The target is alpha-acetolactate decarboxylase from Cytophagales.

Target sequence: MKTYTCLAAALIMLASCRHTNAPAETTPANAAAVPNDFLFQYSIIDALLAGVFDGDLPVGKLKEHGDFGIGTFNGLDGEMIVINGKVMKMRANGEIREVPDTVRTPLAFVKFFRPDTVLTIPGPAVTYEKLKTLLSPYLNENKMYAVRLKGNFRKVEARSVAPAPKPYPELAAYLAAGGQTSFSFSDTRGTCIGFVSPVYTARTNVPGYHLHYIDESMRQGGHVFGFEADTLSVEIDRIQGFTIELNTHKDYDKADLDKNRKEELKTVEQKE

Starting minibinder sequence: NEEERELMEKFREFMRIAEEKGPKADEEFLDLLVELVEIVKKLGGRDEELRERARRILDQMLREYDELKRQ

Computed backbone of the complex, before any changes:
């Protein structure tokens, strides 16, 4: 039986005190200035689930809305990670490349990353689930956050989606039929980035943690299902709001977005 | 409350012997942090006062352990 100690500790709190409000867009300048702590989102997750794998937004335009983010590419050709302003494609065949500005996306989530909370979780044996538990006091269930995790990972469980042939199937069926490659990376140093989103975003975004990984050498990466890490550096950026630009592709207009896809989303994004 | 008091007693005992445990202490410390957060979540869920209290306690434990390791 574990012994518990009640704590009535007088704490010297530094989390909120260590952080400054330094984002370039916290000062209202004019009506054209969009609040810079906003997530920019192109299209919605339910459209991707419905098989809308093509969009009209080029990566060059996506970069105007952020230097940090995740998504995918037209045809479902790999996992997107946007890190320090670079848009990388992480393909099912293991190839990782920076993409040209003309490449298009059917779904992406970006912002300018300006962390307001920084902490270090000491290892070893920091699992994805332990990390989620340890961060929960810093995250409100109704708010949205961007997170960046850096460290040495004993193991990262990831996947990359594979390019789909036309006519596009619905996403869950496609992935169940082999439209993705799973990776298990060992002893890798790198970065996880992505978002923590509230349950009420389910039709437009992925509720909970949605993270992509890339290693320092940019040779290993993908959508994260799990990890085990040594000491992790954690940066959290509270998102003030979000903007959705709807997909203008003809396939979006034809999709059945009334259908309840909650179970499909869980299958696609939350594997062990 | 009783659960929190017991956890602090466990934490103080852990700190007394952590130096003797060497590298094994790191994983035990992490597990204590997880236990704390789980206890507070059971007590309050969405209570912002309890969440802030958990955050303060967690920050204190992180700081104390970091200072111990620097000796």
């Amino acid at each position: 039986m574990k012994t518990y100690t009640c704590l009535a500790a007088a704490l010297i709190m530094l989390a909120s005190c260590r952080h400054t409000n330094a984002p370039a867009e916290t000062t209202p300048a004019n009506a054209a200035a969009v609040p810079n702590d906003f997530l920019f989102q192109y299209s919605i997750i339910d459209a991707l689930l419905a098989g809308v794998f093509d969009g009209d937004l080029p990566v060059g335009k996506l970069k105007e809305h952020g230097d940090f983010g995740i998504g995918t590419f037209n045809g479902l050709d790999g996992e997107m990670i946007v890190i320090n302003g670079k848009v990388m494609k992480m393909r099912a065949n293991g190839e990782i490349r920076e993409v040209p500005d003309t490449v298009r996306t059917p779904l992406a989530f970006v912002k300018f990353f300006r962390p307001d909370t920084v902490l270090t979780i000491p290892g070893p044996a920091v699992t994805y689930e332990k990390l989620k538990t340890l961060l929960s006091p810093y995250l409100n269930e109704n708010k949205m956050y961007a997170v960046r995790l850096k460290g040495n990972f004993r193991k990262v469980e990831a996947r990359s989606v594979a390019p789909a042939p036309k006519p596009y199937p619905e996403l869950a069926a496609y992935l169940a039929a082999g439209g993705q490659t799973s990776f298990s990376f060992s002893d890798t140093r790198g970065t996880c980035i992505g978002f923590v989103s509230p349950v009420y975003t389910a039709r437009t975004n992925v509720p909970g943690y949605h993270l992509h990984y890339i290693d320092e050498s940019m040779r290993q990466g993908g959508h994260v299902f799990g990890f085990e890490a040594d000491t992790l550096s954690v940066e959290i950026d509270r998102i003030q709001g979000f903007t959705i630009e709807l997909n203008t592709h003809k396939d979006y207009d034809k999709a059945d977005l009334d259908k309840n896809r909650k179970e499909e989303l869980k299958t696609v994004e939350q594997k062990e | 409350n009783e659960e929190e008091r017991e956890l602090m007693e466990k934490f103080r005992e852990f700190m007394r012997i952590a130096e003797e445990k060497g590298p094994k202490a790191d994983e035990e410390f992490l597990d204590l942090l997880v236990e704390l957060v789980e206890i507070v979540k059971k007590l309050g869920g969405r209570d912002e006062e309890l969440r802030e209290r958990a955050r303060r306690i967690l920050d204190q434990m992180l700081r104390e352990y970091d200072e111990l390791k620097r000796q």

The structures here are computed, so every effect on binding is a prediction rather than a measurement.

## Round 1: K41→Y

With K41→Y, in the binder's helix 2, predicted binding is weaker. The lysine only grazes target S136, whereas the tyrosine hydrogen-bonds to its backbone and lies against both S136 and P137. However, the binder shifts, and its R46 and R51 lose their packing against target E141 and P137, respectively. Accommodating the ring may cost more than its new contacts return. The starting sequence remains the working design.

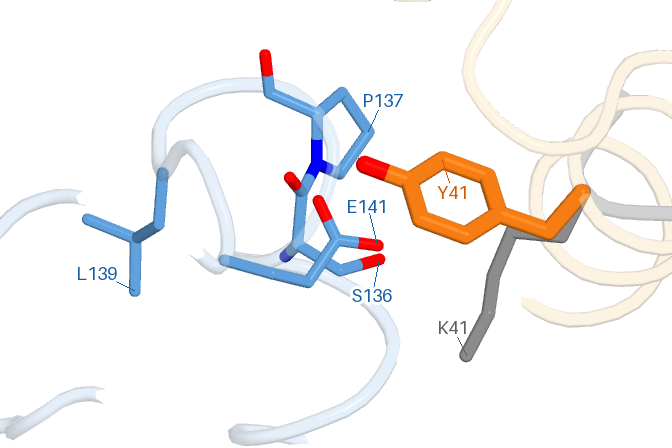
K41→Y beside target S136, P137, L139 and E141, with the old side chain in gray, the new one in orange and target residues in blue. Only one of the repeated predictions is pictured each time, with dashes for its possible hydrogen bonds; some don't hold up in repeat predictions, and the text doesn't count them.

## Round 2: L58→I

L58→I, in helix 3, is predicted to be neutral and is not kept. Either side chain rests against target Y138, suggesting that a similarly sized hydrophobic group can do the same job. The binder moves, losing the hydrogen bond from its E48 to target N140 and the packing of its R51 against target P137, with no evident net cost.

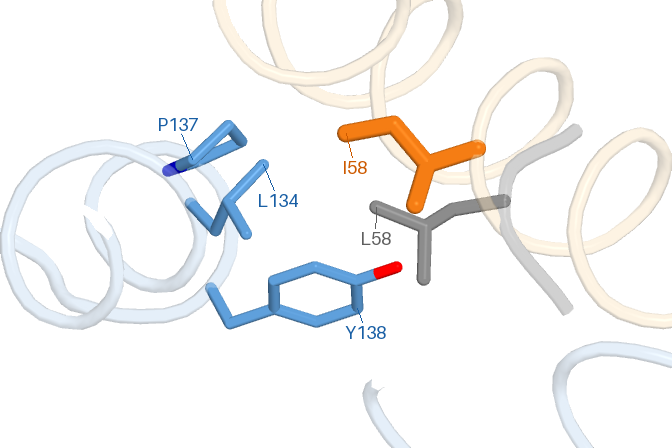
L58→I with target L134, P137 and Y138.

## Round 3: V34→A

The modelled interaction gets weaker with V34→A in helix 2, so valine stays. Valine sits against target K130 and L134, while alanine meets T133 in a shifted pose. Binder F29 and L30 lose their contacts with target P122, V126 and K130, so the valine's bulk probably helps seat this helix. New contacts near the target's N-terminus, from binder E4 to R18 and binder F11 to A8 and L11, do not make up the difference.

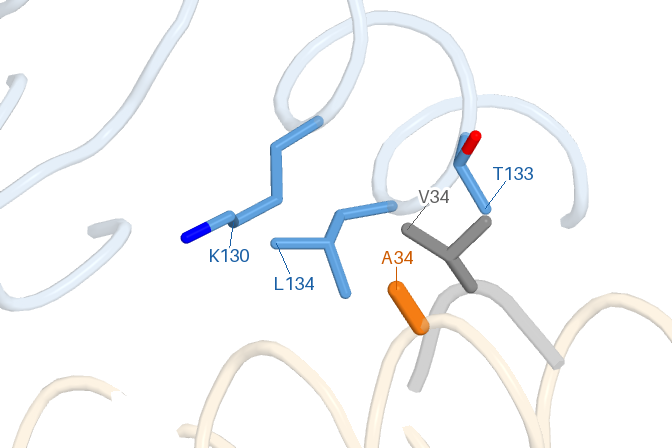
V34→A near target K130, T133 and L134, with the old binder laid onto the new pose.

## Round 4: K10→R

K10→R, in helix 1, is predicted to be beneficial and enters the working design. The substitution preserves the positive charge, and neither residue makes a lasting contact with the target. The pose changes, but the contacts do not explain the gain.

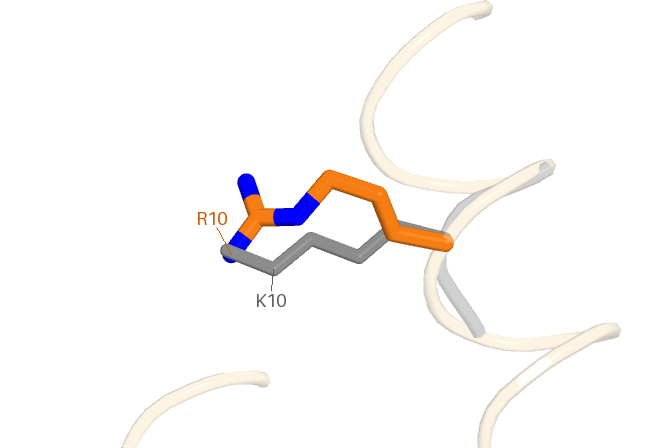
K10→R, with the old binder laid onto the new pose and no target residue near enough to draw.

## Round 5: V34→K

V34→K makes the design far less likely to bind, by the model, and is dropped. The valine's packing against target K130 and L134 gives way to glancing contact with T133 and L134. A long, charged side chain probably suits this partly hydrophobic spot poorly, especially beside a target lysine. As the pose shifts, binder E27, L30 and L62 lose contact with target A125, K130 and P122, respectively, although binder D26 reaches target G123 and binder Y65 reaches P122.

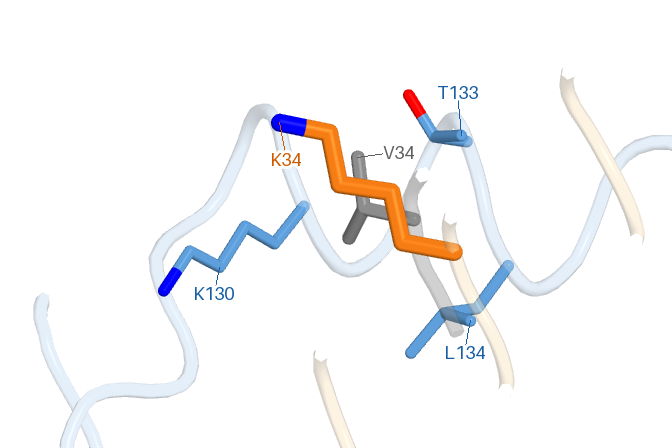
V34→K with target K130, T133 and L134.

## Round 6: M15→V

M15→V, in helix 1, is expected to hurt and is not carried forward. Methionine has no consistent target partner. In the altered pose, valine meets target Y4 and L7, and binder M8 and F11 also engage that hydrophobic N-terminal stretch, while binder R51 leaves target P137. As in round 3, extra contacts outside the main site bring no predicted net benefit.

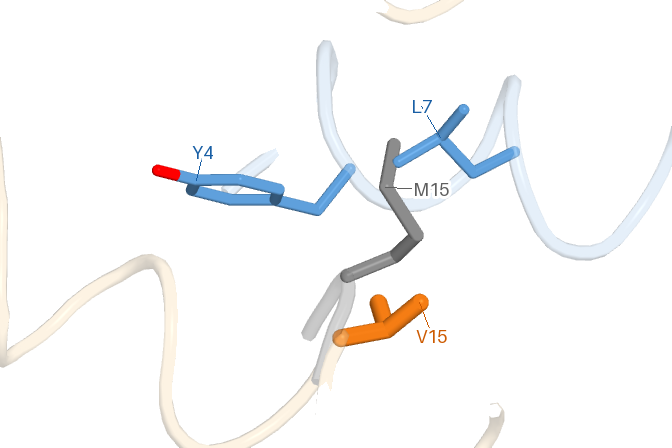
M15→V near target Y4 and L7, with the old binder laid onto the new pose.

## Round 7: V34→G

Predicted binding is much weaker with V34→G, and the working design keeps valine. Glycine has no side chain to set against target K130 and only brushes L134. Binder E27 also loses target A125, while binder D26 gains G123. Because the overall pose holds, lost local packing is a likely cause, perhaps compounded by glycine's tendency to destabilize helices.

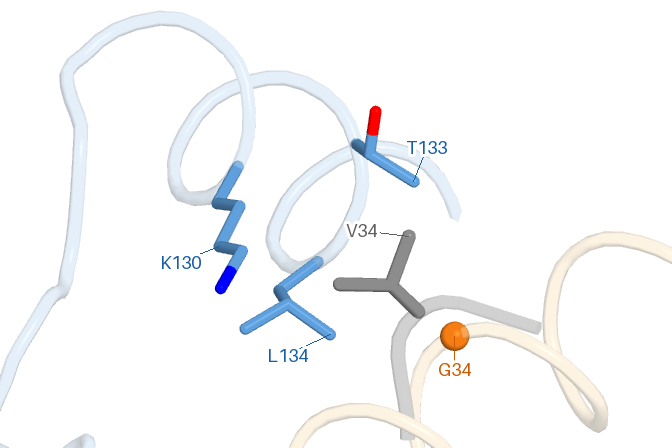
V34→G with target K130, T133 and L134.

## Round 8: K24→A

K24→A, in helix 2, leaves the modelled interaction essentially unchanged and is not adopted. Neither residue engages the target steadily, which fits a side chain that contributes little to the interface.

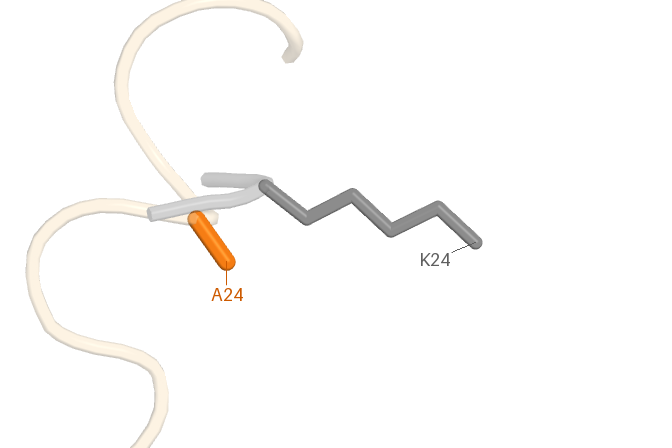
K24→A, with no target residue close enough to show.

## Round 9: R46→Y

R46→Y, in the loop between helices 2 and 3, is predicted to be deleterious, so arginine is retained. It lies along target E141 and hydrogen-bonds to N142, whereas tyrosine keeps only a marginal contact with E141. A flexible, positively charged hydrogen-bond donor seems better matched to this acidic, polar target loop than a rigid ring.

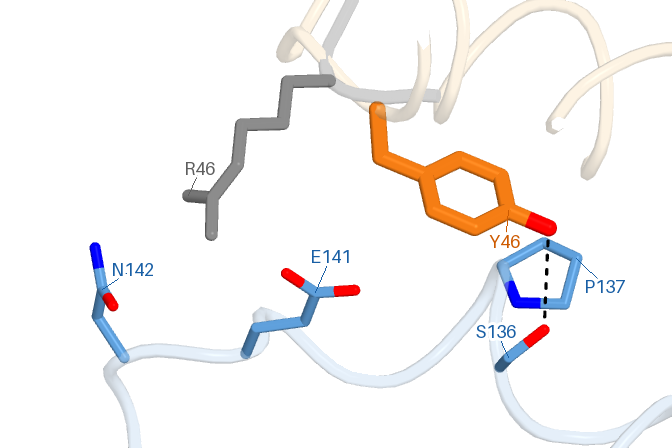
R46→Y with target S136, P137, E141 and N142.

## Round 10: V40→F

The modelled interaction gets stronger with V40→F in helix 2, and it joins K10→R in the working design. Neither valine nor phenylalanine has a persistent target contact, so the interface offers no direct explanation. The larger side chain might improve packing within the binder, but that is conjecture.

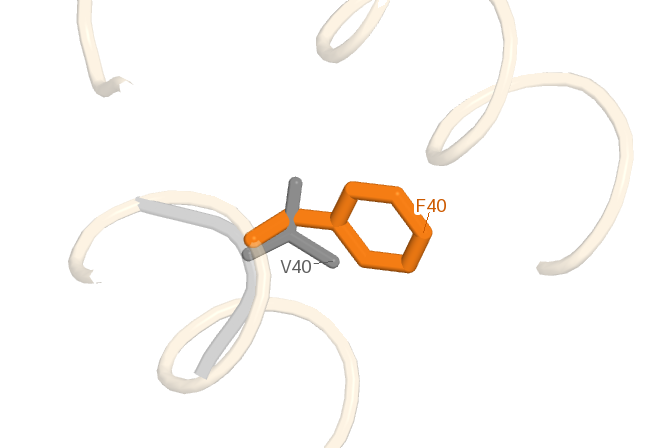
V40→F, with no target residue within drawing range.

## Round 11: D26→L

D26→L, early in helix 2, is expected to hurt considerably and is set aside. Aspartate rests against target P124, but leucine finds no steady partner, and neighboring binder E27 loses P124 too. The shifted binder gains contacts from its R51 to the backbone of target L139 and from its Y65 to target P122. The penalty may reflect this end of the helix slipping off P124.

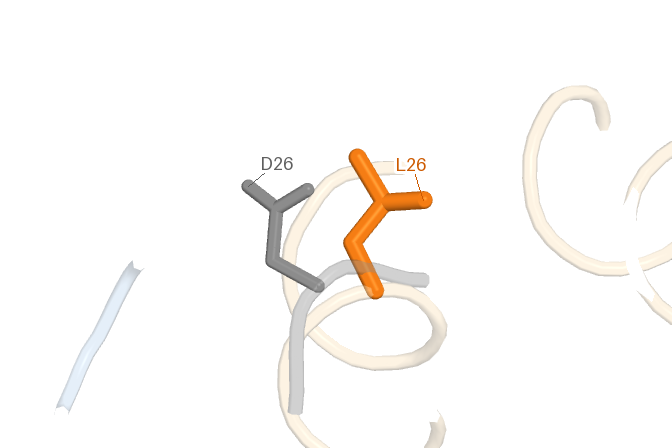
D26→L, with the old binder laid onto the new pose and no target residue near enough to draw.

## Round 12: L30→E

With L30→E in helix 2, the design is much less likely to bind, by the model, and leucine stays. Leucine packs against target V126 and K130. The glutamate variant cannot be placed reliably on the target, so its contacts are unknown. Putting a charge against a largely nonpolar patch is a plausible cause.

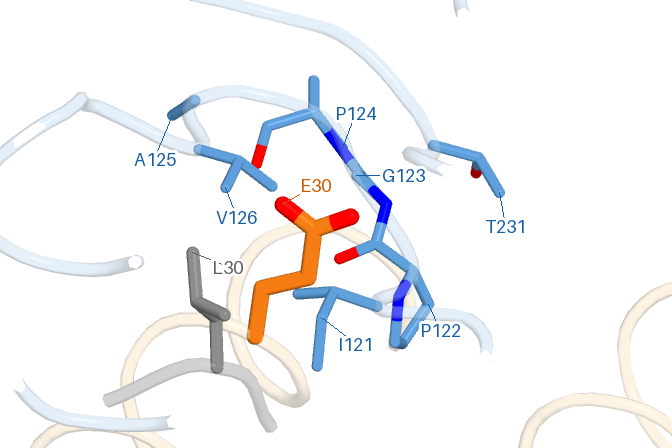
L30→E laid onto the earlier design's pose, near target I121 through V126 and T231.

## Round 13: L30→Y

L30→Y is predicted to be strongly deleterious and is discarded. Tyrosine touches target I121, P122, G123, V126 and L134 and hydrogen-bonds to the P122 backbone, but gives up the leucine's contact with K130. The binder moves, and its E27, F29 and V34 part from target P124, P122 and K130, respectively, although V34 gains target T133 and binder R51 bonds to the target L139 backbone. The ring appears to win its contacts by displacing its neighbors.

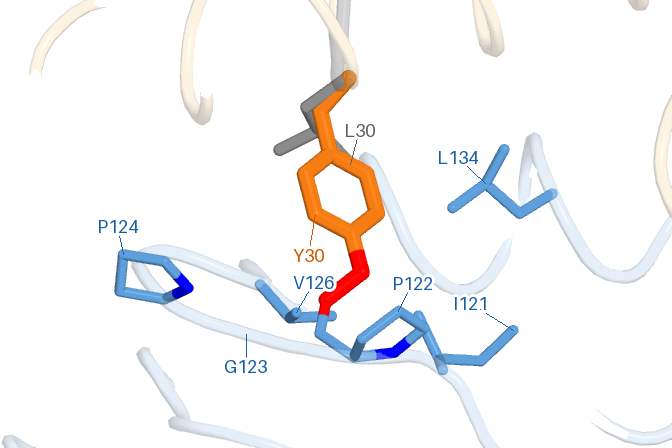
L30→Y near target I121, P122, G123, V126 and L134, with the old binder laid onto the new pose.

## Round 14: E19→K

Predicted binding is about the same after E19→K in helix 1, so glutamate remains. Neither side chain holds a target contact, which may be why the charge reversal is tolerated. A new hydrogen bond from binder R51 to the backbone of target L139 brings no apparent advantage.

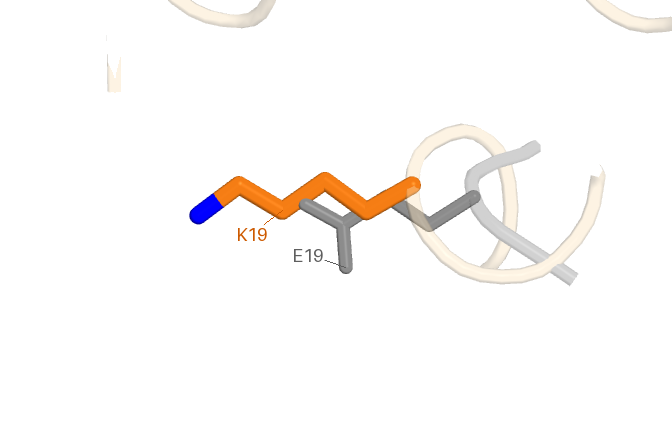
E19→K, with no target residue close enough to show.

## Round 15: D59→N

D59→N, in helix 3, is expected neither to help nor to hurt and is not kept. Asparagine preserves the hydrogen bond to target Y138 but loses the aspartate's packing against it, while binder L58 picks up target P137. The negative charge seems dispensable when the hydrogen bond survives.

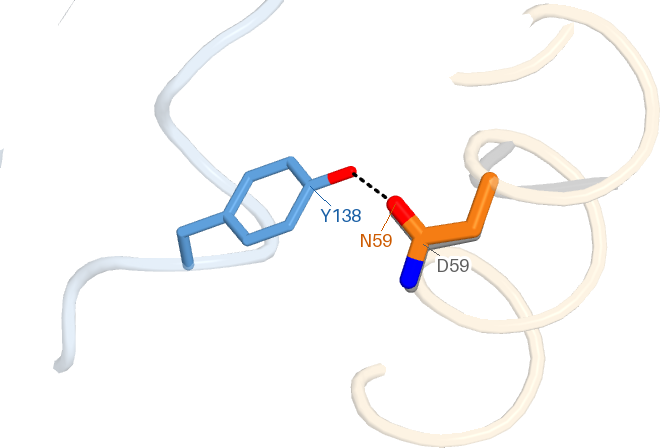
D59→N with target Y138.

## Round 16: L58→A

The modelled interaction gets far weaker with L58→A, so leucine is retained. Alanine no longer reaches target Y138, and the other contacts hold. Together with the neutral isoleucine substitution, this suggests that the position needs enough hydrophobic bulk to meet the ring, with some freedom in shape.

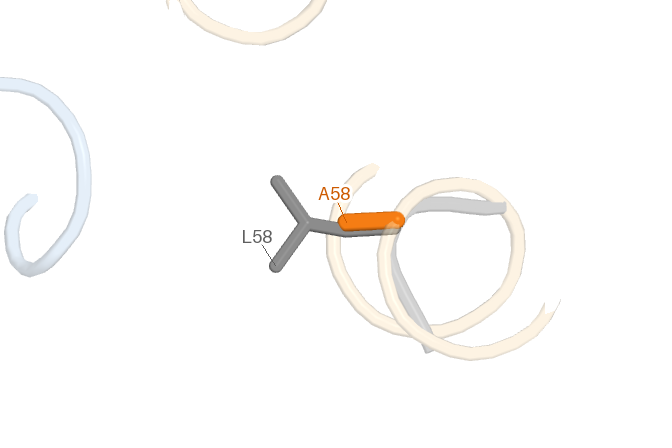
L58→A, with the old binder laid onto the new pose and no target residue near enough to draw.

## Round 17: R55→F

R55→F, in helix 3, makes predicted binding much weaker and is not adopted. Arginine donates a hydrogen bond to the backbone of target P137 and lies against P137 and Y138. The variant yields no trustworthy pose, so its contacts cannot be read. Phenylalanine's side chain lacks both the donor and the flexibility of arginine, and either loss could matter.

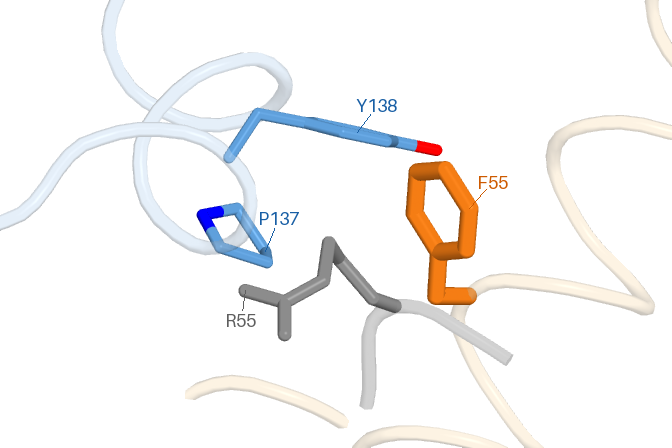
R55→F laid onto the earlier design's pose, near target P137 and Y138.

## The final design

The best design carries K10→R + V40→F. Its predicted binding is much stronger than that of the starting sequence, and its interface is modelled with confidence.

Final sequence: NEEERELMERFREFMRIAEEKGPKADEEFLDLLVELVEIFKKLGGRDEELRERARRILDQMLREYDELKRQ

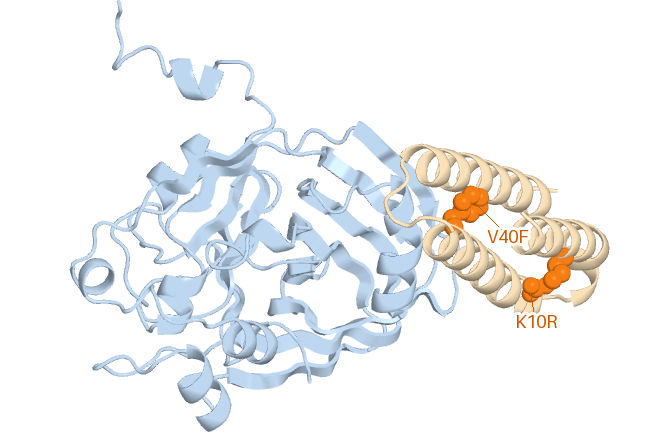
The whole final complex, with the target in pale blue, the binder in pale orange and the K10→R + V40→F side chains as orange spheres.

## What this target wants

The predictions favor a binder that lays helices 2 and 3 and their connecting loop along target P122 to N142. Medium-sized aliphatic side chains appear to carry this interface: binder L30 against target V126 and K130, binder V34 against K130 and L134, and binder L58, or isoleucine in its place, against Y138.

Around them, the predictions favor keeping binder D26 at target P124, binder R46 at E141 and N142, and binder R55 at the P137 backbone. Binder position 59 can hydrogen-bond to target Y138 with either aspartate or asparagine. The salt bridges from binder D31 to target K130 and from binder R51 to target E141 are present in the final model but are not tested by substitution. Binder R10 and F40 are favored despite having no steady target contact.

The modelled outcomes argue against shrinking binder position 34 or 58, placing glutamate at 30 or lysine at 34, and using leucine at 26 or valine at 15. They also disfavor the aromatic rings tried at 30, 41, 46 and 55. Judge any added contact by what happens to the rest of the interface, since several variants gain contacts, disturb existing packing and are predicted to bind more weakly.